Substitutions in an antibody Fv against a Bacillaceae protein

This site mixes aromatic rings with charged and polar groups across helices, strands and loops, so a binder must cover oily surfaces without stranding groups that need hydrogen bonds. The target is an endonuclease/exonuclease/phosphatase family protein from Bacillaceae, possibly a single domain of it. All structures and effects here come from computation, not experiment.

Target sequence: MNNFAKKNVNNKAVILGDYNTGLSEDAQGVPFYGMEFMRNLLDLGWIDTWRYTHGNFSGYSWYSTKGNGFRIDHVFASPILYEVILESYFSHQERMSKISDHSVLIVELAI

Starting Fv: VH: EVQLQQSGTVLARPGASVKMSCEASGYTFGDDIIHWVKQRPGQGLEWIGAIDLENGDTSYIQKFKGKAKLTAVTSTTSVYMELSSLTNEDSAVYYCTLRLPPGSLYYWGQGTLVTVSA VL: EIVLTQSPVTLSVTPGDSVSLSCRASRDILKNLHWFQQTSHESPRLLIKYASHSASGIPSRFSGSGSGTDFTLSINSVETEDFGMYFCQQRYDTPYTFGGGTKLEIK

Co-folded model of the target and the binder:
Amino acid sequence: MNNFAKKNVNNKAVILGDYNTGLSEDAQGVPFYGMEFMRNLLDLGWIDTWRYTHGNFSGYSWYSTKGNGFRIDHVFASPILYEVILESYFSHQERMSKISDHSVLIVELAI
Amino acid sequence: EVQLQQSGTVLARPGASVKMSCEASGYTFGDDIIHWVKQRPGQGLEWIGAIDLENGDTSYIQKFKGKAKLTAVTSTTSVYMELSSLTNEDSAVYYCTLRLPPGSLYYWGQGTLVTVSA
Amino acid sequence: EIVLTQSPVTLSVTPGDSVSLSCRASRDILKNLHWFQQTSHESPRLLIKYASHSASGIPSRFSGSGSGTDFTLSINSVETEDFGMYFCQQRYDTPYTFGGGTKLEIK
């Protein structure tokens, strides 16, 4: 993953999935292991699309059995794509209806 | 259809408090953040703060910390803004707004007029 | 917090003129700058999202450009319904501040 990020930072690319990690502001309760991975992506210039569209608000894609929320689902866009990011948001119905234990991250890009 | 319905006009005395409401209807999902905006007569728009209906998280501009308090009712899509220690500077129209990410649609309530006079 | 400076404060024009309105941010906000129109008696409406993308149903005479700190709203061939207030808002980071506005008025 880190090697792909370095190779593609100057190309039109996205990296998506359940990372099982984030930054400290993405967790209630205990801190993530592996936050350095996320910081390395940001330091290379990758754009956390959800953070870009939500500023310093909190939002969570998964909840622990104690009820603590965590944002562990992310889409990162390479820097050249910043002009085309329109929306990045979670649909919570899938998690709340128990079809999935994660909310669905939806990203809209201008073509 | 998406609607933001706000509570009616308030006449208040200096030093009092007012609590106004905003009820959102006609949508079923997305990030549910309600924002509040002040507009004095003949003046520009001033962002006050916002509340996330999913988790109750709030954000305020510094000028309104301790002045405005945003709350939400967990069983409905209603939010409330309370303004305290009213002065003439608080006389304004107060809007609630909601942005729905699909299509970047931006909805505004009709506004609540607050008039503070002795 | 991020300060948005709009200029000019007032712009007097005749219908048919083309105009440009400026919004400058106190720091780099990429393209997370949005333009609103407010005519009398109504709540504002969104014209341009993310600096350059028209909102649904907005006439093609409205366009936006810019990134970073300098942004422009252009109106080609102003029509009589266009007179009113124009505000920029950044949504890069909270607090989501507005510019002071530009009043577009008939000469």

Binder residues are marked HC (heavy chain) or LC (light chain), and all others belong to the target. Numbering is sequential along each chain. Each candidate is built on the running best and compared with it.

Problem. The starting Fv has no reliable modelled placement, so its contacts are unknown. What does LC p.Leu30Phe/p.Asp93Thr, in CDR-L1 and CDR-L3, do?

Solution. The pair is predicted to destabilize the complex and is dropped. Placement remains uncertain, so contacts offer no explanation.

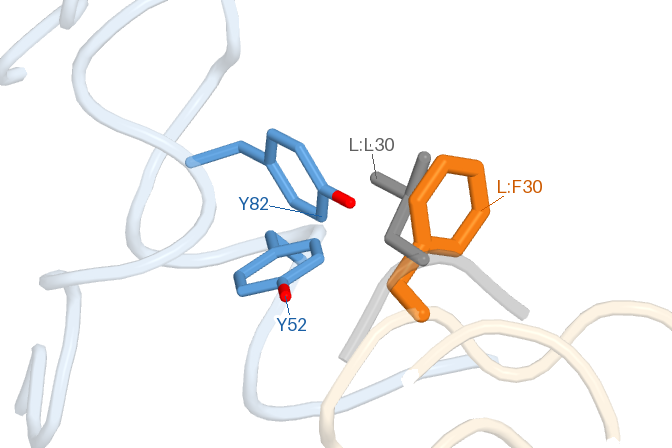
LC p.Leu30Phe with target Tyr52 and Tyr82, showing the old side chain in gray, the new in orange and the target in blue. Throughout, dashed lines are the polar contacts of just the one model drawn; the discussion ignores those that don't recur across predictions.

Problem. LC Tyr96, in CDR-L3, likewise has no assignable partners. How does LC p.Tyr96Trp fare?

Solution. It is predicted to destabilize the complex, and the starting design stays. The larger ring may fit poorly, but the placement is too uncertain to tell.

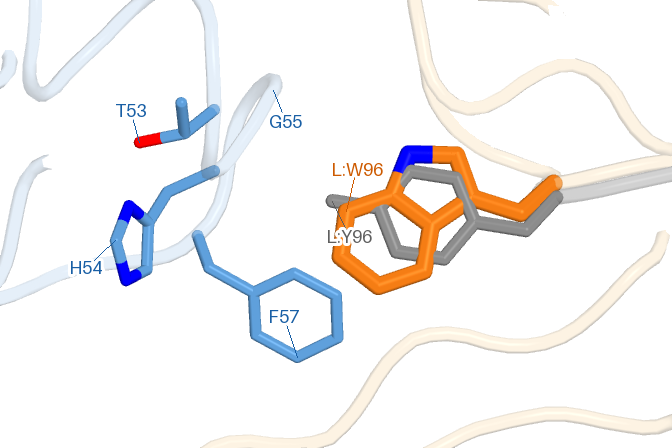
LC p.Tyr96Trp with target Thr53, His54, Gly55 and Phe57.

Problem. The contacts of HC Pro101, in CDR-H3, are also undefined. What follows from HC p.Pro101Tyr?

Solution. This substitution is predicted to stabilize the complex and gives a new running best. The Fv now has a credible placement, with the tyrosine against target Glu87 and Tyr89. A longer side chain probably covers this strand better, and removing proline may also free the loop.

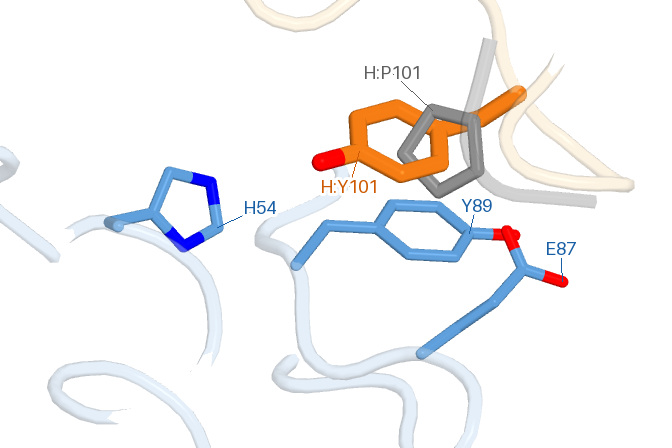
HC p.Pro101Tyr with target His54, Glu87 and Tyr89.

Problem. LC Lys31 hydrogen-bonds through its backbone to target Tyr52 and lies against Tyr82 and Glu83, while LC Asp93 hydrogen-bonds to Asn56. What does LC p.Lys31Tyr/p.Asp93Ser do?

Solution. The complex is predicted to be stabilized, and both substitutions carry forward. Each keeps its predecessor's contacts. The LC Thr94 backbone gains a bond to Asn56, while HC Asp57, LC Tyr92 and LC Tyr96 lose contacts. An aromatic neighbor may suit target Tyr82, but neither substitution can be credited alone.

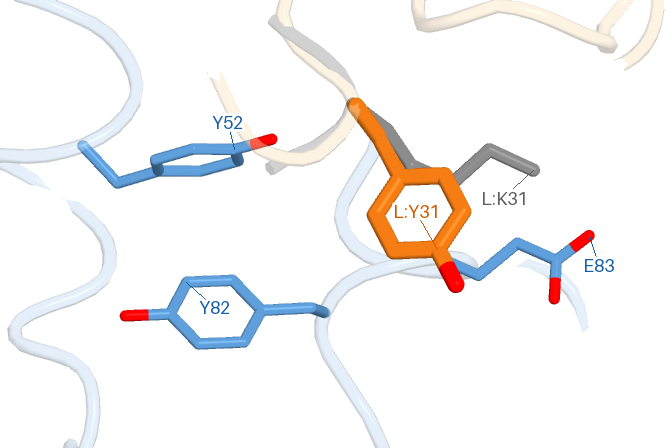
LC p.Lys31Tyr with target Tyr52, Tyr82 and Glu83.

Problem. The HC Gly103 backbone hydrogen-bonds to target Glu87, and LC Ser52 grazes Glu83. How does HC p.Gly103Trp/LC p.Ser52Asn fare?

Solution. It is predicted to destabilize the complex greatly and is discarded. The asparagine still only grazes Glu83, the tryptophan finds no lasting partner, and HC Arg99 loses a bond to the Thr53 backbone. CDR-H3 may need glycine's small size or flexibility, though that substitution is not tested alone.

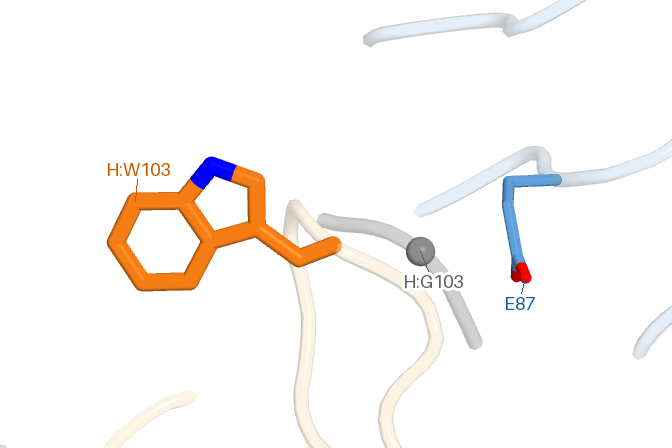
HC p.Gly103Trp with target Glu87.

Problem. HC Asp52, in CDR-H2, only brushes target Ser58. What is the effect of HC p.Asp52Tyr?

Solution. Predicted to stabilize the complex, this candidate becomes the running best. The ring rests against Trp50, Phe57, Ser58 and Gly59, and the tyrosine hydrogen-bonds to His92. HC Asp31 gains bonds to Trp50 and the Phe90 backbone and touches Tyr89, although HC His35 leaves Phe57. Tyrosine probably fills an aromatic patch that aspartate cannot reach across.

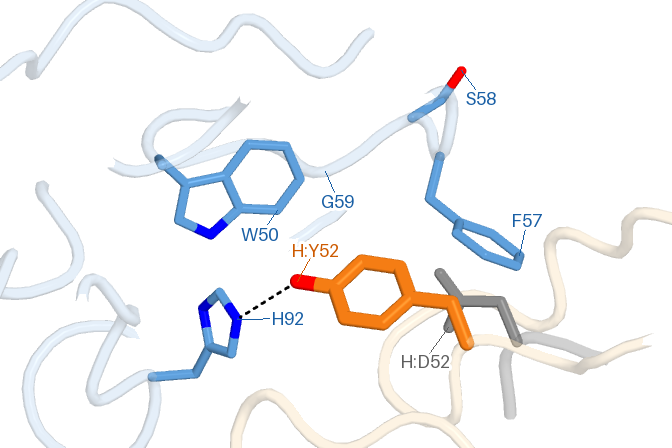
HC p.Asp52Tyr with target Trp50, Phe57, Ser58, Gly59 and His92.

Problem. HC Ile34 has no persistent target contact. LC Tyr96 hydrogen-bonds to the backbone of target His54 and Gly55 and lies against Gly55 and Phe57. What does HC p.Ile34Leu/LC p.Tyr96Phe do?

Solution. Together they are predicted to stabilize the complex, and both are kept. The leucine stays off the interface, while the phenylalanine retains the packing without the hydrogen bonds. HC Ser104 trades a bond to the Leu86 backbone for one to Glu87. The hydroxyl appears dispensable, but the gain could come from either substitution.

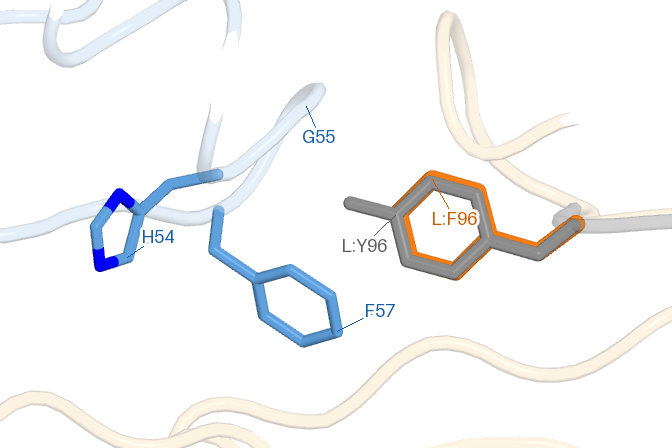
LC p.Tyr96Phe with target His54, Gly55 and Phe57.

Problem. HC Thr58 skims target Phe57, and HC Arg99 hydrogen-bonds to the Leu86 backbone. What comes of HC p.Thr58Ile/p.Arg99Lys?

Solution. Predicted stability is about the same, so the running best stands. Isoleucine also skims Phe57, and lysine approaches Leu86 without the bond. That bond may contribute little, unless the substitutions offset each other.

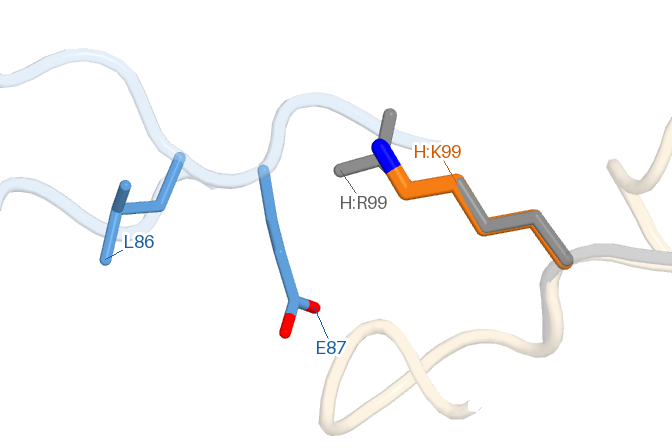
HC p.Arg99Lys with target Leu86 and Glu87.

Problem. HC Asp57 lies against target Phe57 and bonds to the Ser58 backbone. LC Asn32 rests on target Tyr52 and hydrogen-bonds with it, using the backbone on both sides. How does HC p.Asp57Leu/LC p.Asn32Ile fare?

Solution. The pair is predicted to destabilize the complex severely and is dropped. Leucine touches Ser58 and Tyr60, and isoleucine touches target Tyr52, but neither forms hydrogen bonds. LC Thr94 gains contact with Asn56, while HC Asp31, HC Ser104 and LC Leu30 lose contacts. Nonpolar side chains probably leave the target's backbone groups unsatisfied.

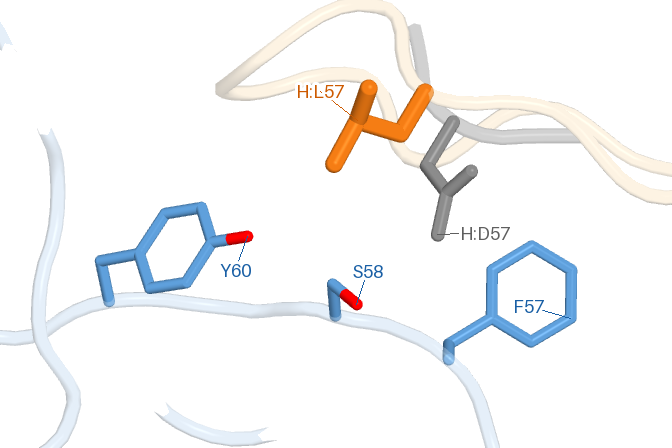
HC p.Asp57Leu with target Phe57, Ser58 and Tyr60.

Problem. LC Tyr31 bonds through its backbone to target Tyr52 and sits against Tyr82 and Glu83. What does LC p.Tyr31Glu do?

Solution. It is predicted to destabilize the complex, so tyrosine stays. Glutamate keeps those contacts but brings a negative charge close to Glu83, which loses its bond with LC Ser52. Repulsion is the likely cause.

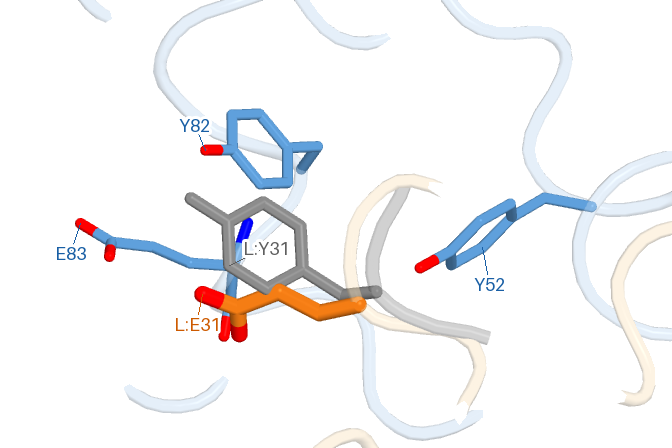
LC p.Tyr31Glu with target Tyr52, Tyr82 and Glu83.

Problem. HC Leu100 has no stable target partner, and LC Tyr92 leans on target Tyr52. What follows from HC p.Leu100Val/LC p.Tyr92Phe?

Solution. The complex is predicted to be essentially unchanged in stability, and neither substitution is adopted. Valine stays clear of the target and phenylalanine preserves the contact, suggesting that the ring matters more than its hydroxyl.

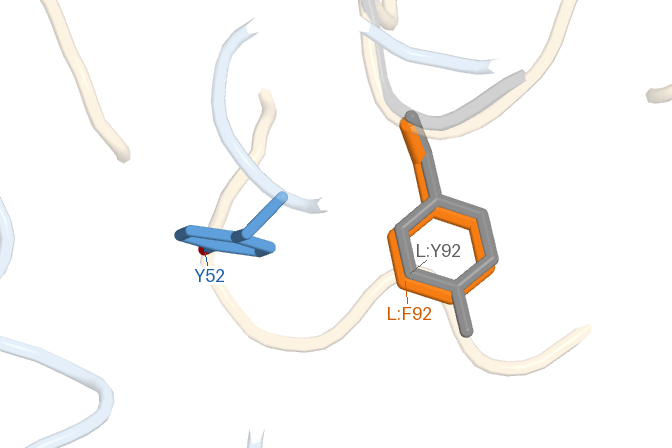
LC p.Tyr92Phe with target Tyr52.

Problem. HC Asp31, in CDR-H1, hydrogen-bonds to target Trp50, His54, His92 and the Phe90 backbone, and touches Tyr89. LC Thr94 bonds to Asn56 and contacts Phe57. What does HC p.Asp31Glu/LC p.Thr94Ser do?

Solution. This candidate is predicted to destabilize the complex sharply and is set aside. The Fv can no longer be placed reliably. An extra methylene may push the carboxylate out of its hydrogen-bond network, though losing threonine's methyl group could also matter.

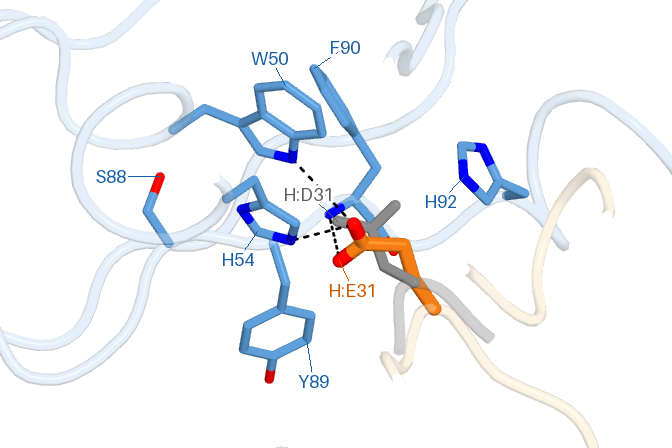
HC p.Asp31Glu with target Trp50, His54, Ser88, Tyr89, Phe90 and His92.

Problem. HC Tyr101 covers target His54, Glu87 and Tyr89, and LC Phe96 covers Gly55 and Phe57. How does HC p.Tyr101Pro/LC p.Phe96Tyr, restoring the starting residues, fare?

Solution. It is predicted to destabilize the complex greatly, and the running best stands. Proline touches only Glu87 and Tyr89, while the tyrosine contacts Phe57 and bonds to the His54 backbone. HC Arg99 gains a salt bridge with Glu87, but the bonds from HC Gly103 to Glu87 and HC Asp31 to His92 disappear. Proline may distort CDR-H3, although both reversions could contribute.

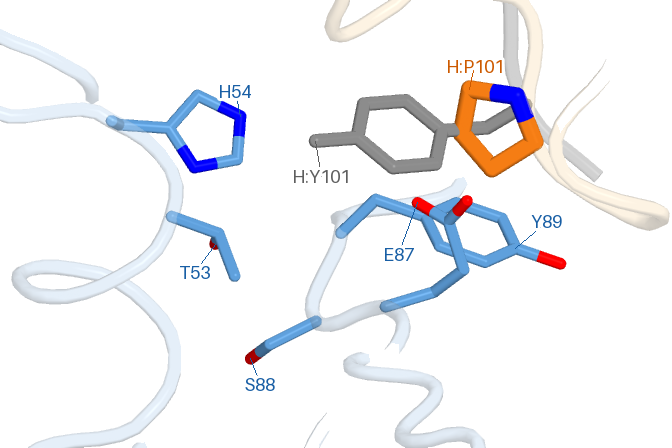
HC p.Tyr101Pro with target Thr53, His54, Glu87, Ser88 and Tyr89.

Problem. With HC Tyr101 still against target His54, Glu87 and Tyr89, what is the effect of HC p.Tyr101Met?

Solution. Little change in stability is predicted, and tyrosine is retained. Methionine keeps Glu87 and Tyr89 but not His54. Proline touches the same residues, so contacts do not distinguish them. Side-chain length or backbone freedom may matter more than aromaticity.

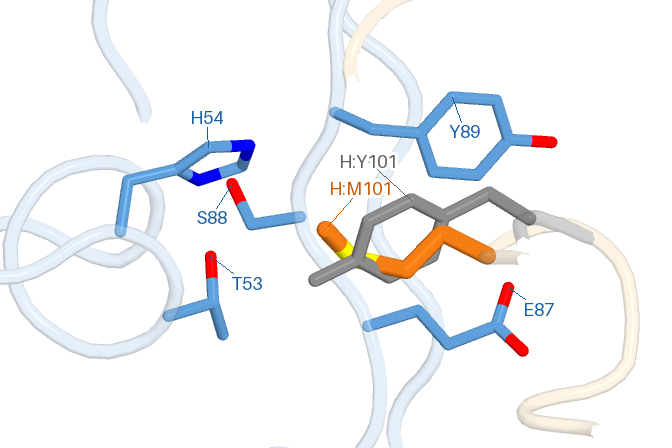
HC p.Tyr101Met with target Thr53, His54, Glu87, Ser88 and Tyr89.

Problem. HC Tyr52 lies against target Trp50, His54 and Phe57 through Gly59, and bonds to His92. HC Pro102 rests on Tyr89. What comes of HC p.Tyr52Glu/p.Pro102Leu?

Solution. The pair is predicted to destabilize the complex severely and is not kept. No dependable placement remains. Glutamate, like the original aspartate, probably suits the aromatic patch poorly, though leucine may also disturb CDR-H3.

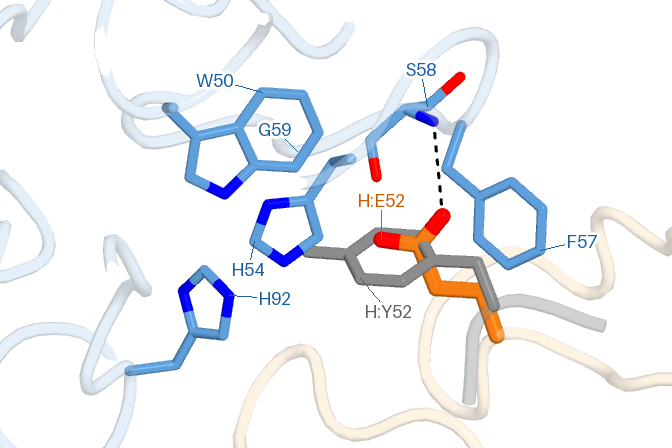
HC p.Tyr52Glu with target Trp50, His54, Phe57, Ser58, Gly59 and His92.

Problem. HC Asp57 contacts target Phe57 and bonds to the Ser58 backbone, while LC Tyr92 touches target Tyr52. What does HC p.Asp57Ser/LC p.Tyr92His do?

Solution. The complex is predicted to be destabilized, so neither is adopted. Serine only brushes Phe57 and Ser58, and histidine leaves target Tyr52 to graze Gly55. LC Thr94 gains contact with Asn56, but HC Ser104, LC Ser52 and LC Ser93 lose hydrogen bonds. Both smaller side chains probably fall short of their former partners.

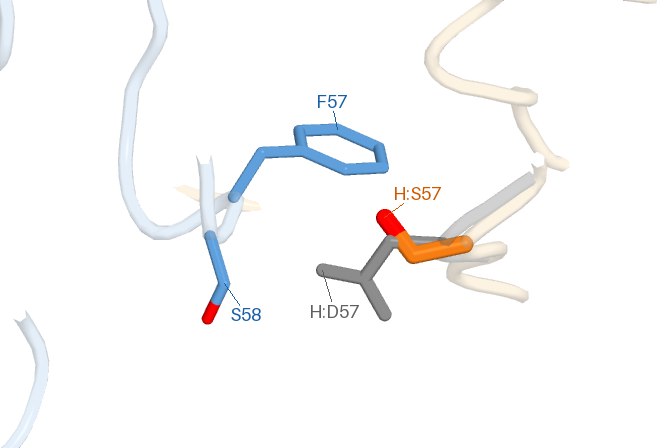
HC p.Asp57Ser with target Phe57 and Ser58.

The overall best carries HC p.Ile34Leu/p.Asp52Tyr/p.Pro101Tyr and LC p.Lys31Tyr/p.Asp93Ser/p.Tyr96Phe. Its complex is predicted to be far more stable than that of the starting design, and its interface is modelled with confidence.

Final Fv: VH: EVQLQQSGTVLARPGASVKMSCEASGYTFGDDILHWVKQRPGQGLEWIGAIYLENGDTSYIQKFKGKAKLTAVTSTTSVYMELSSLTNEDSAVYYCTLRLYPGSLYYWGQGTLVTVSA VL: EIVLTQSPVTLSVTPGDSVSLSCRASRDILYNLHWFQQTSHESPRLLIKYASHSASGIPSRFSGSGSGTDFTLSINSVETEDFGMYFCQQRYSTPFTFGGGTKLEIK

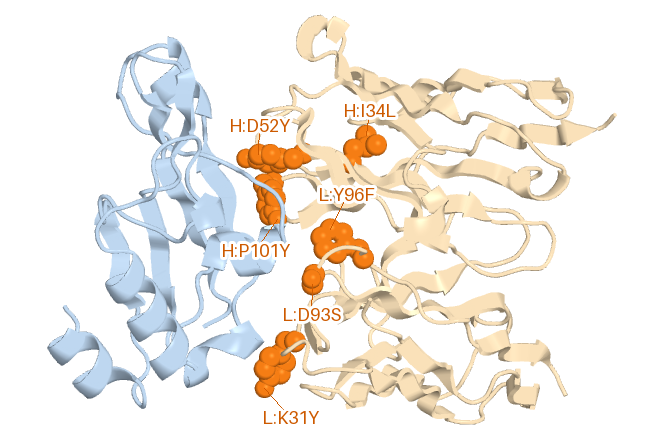
The whole final complex, with the target in pale blue, the binder in pale orange and side chains that differ from the start as orange spheres.

Against this target, the predictions favor tyrosine at HC 52 for the patch around Trp50, Phe57 and His92, and a long, largely nonpolar side chain, tyrosine or methionine, at HC 101 beside Glu87 and Tyr89. They also favor an uncharged ring over an acid at LC 31, next to Glu83.

Less certainly, because the evidence comes from paired substitutions, they favor phenylalanine at LC 96 against Phe57 and tyrosine or phenylalanine at LC 92 against target Tyr52. The same caution applies to keeping the hydrogen bonds of HC Asp31 around His54 and His92, HC Asp57 to Ser58, HC Gly103 to Glu87, LC Asn32 to target Tyr52 and LC Thr94 to Asn56. The predictions argue against acids at HC 52 or LC 31, proline at HC 101, and probably bulkier or nonpolar replacements for those hydrogen-bonding residues.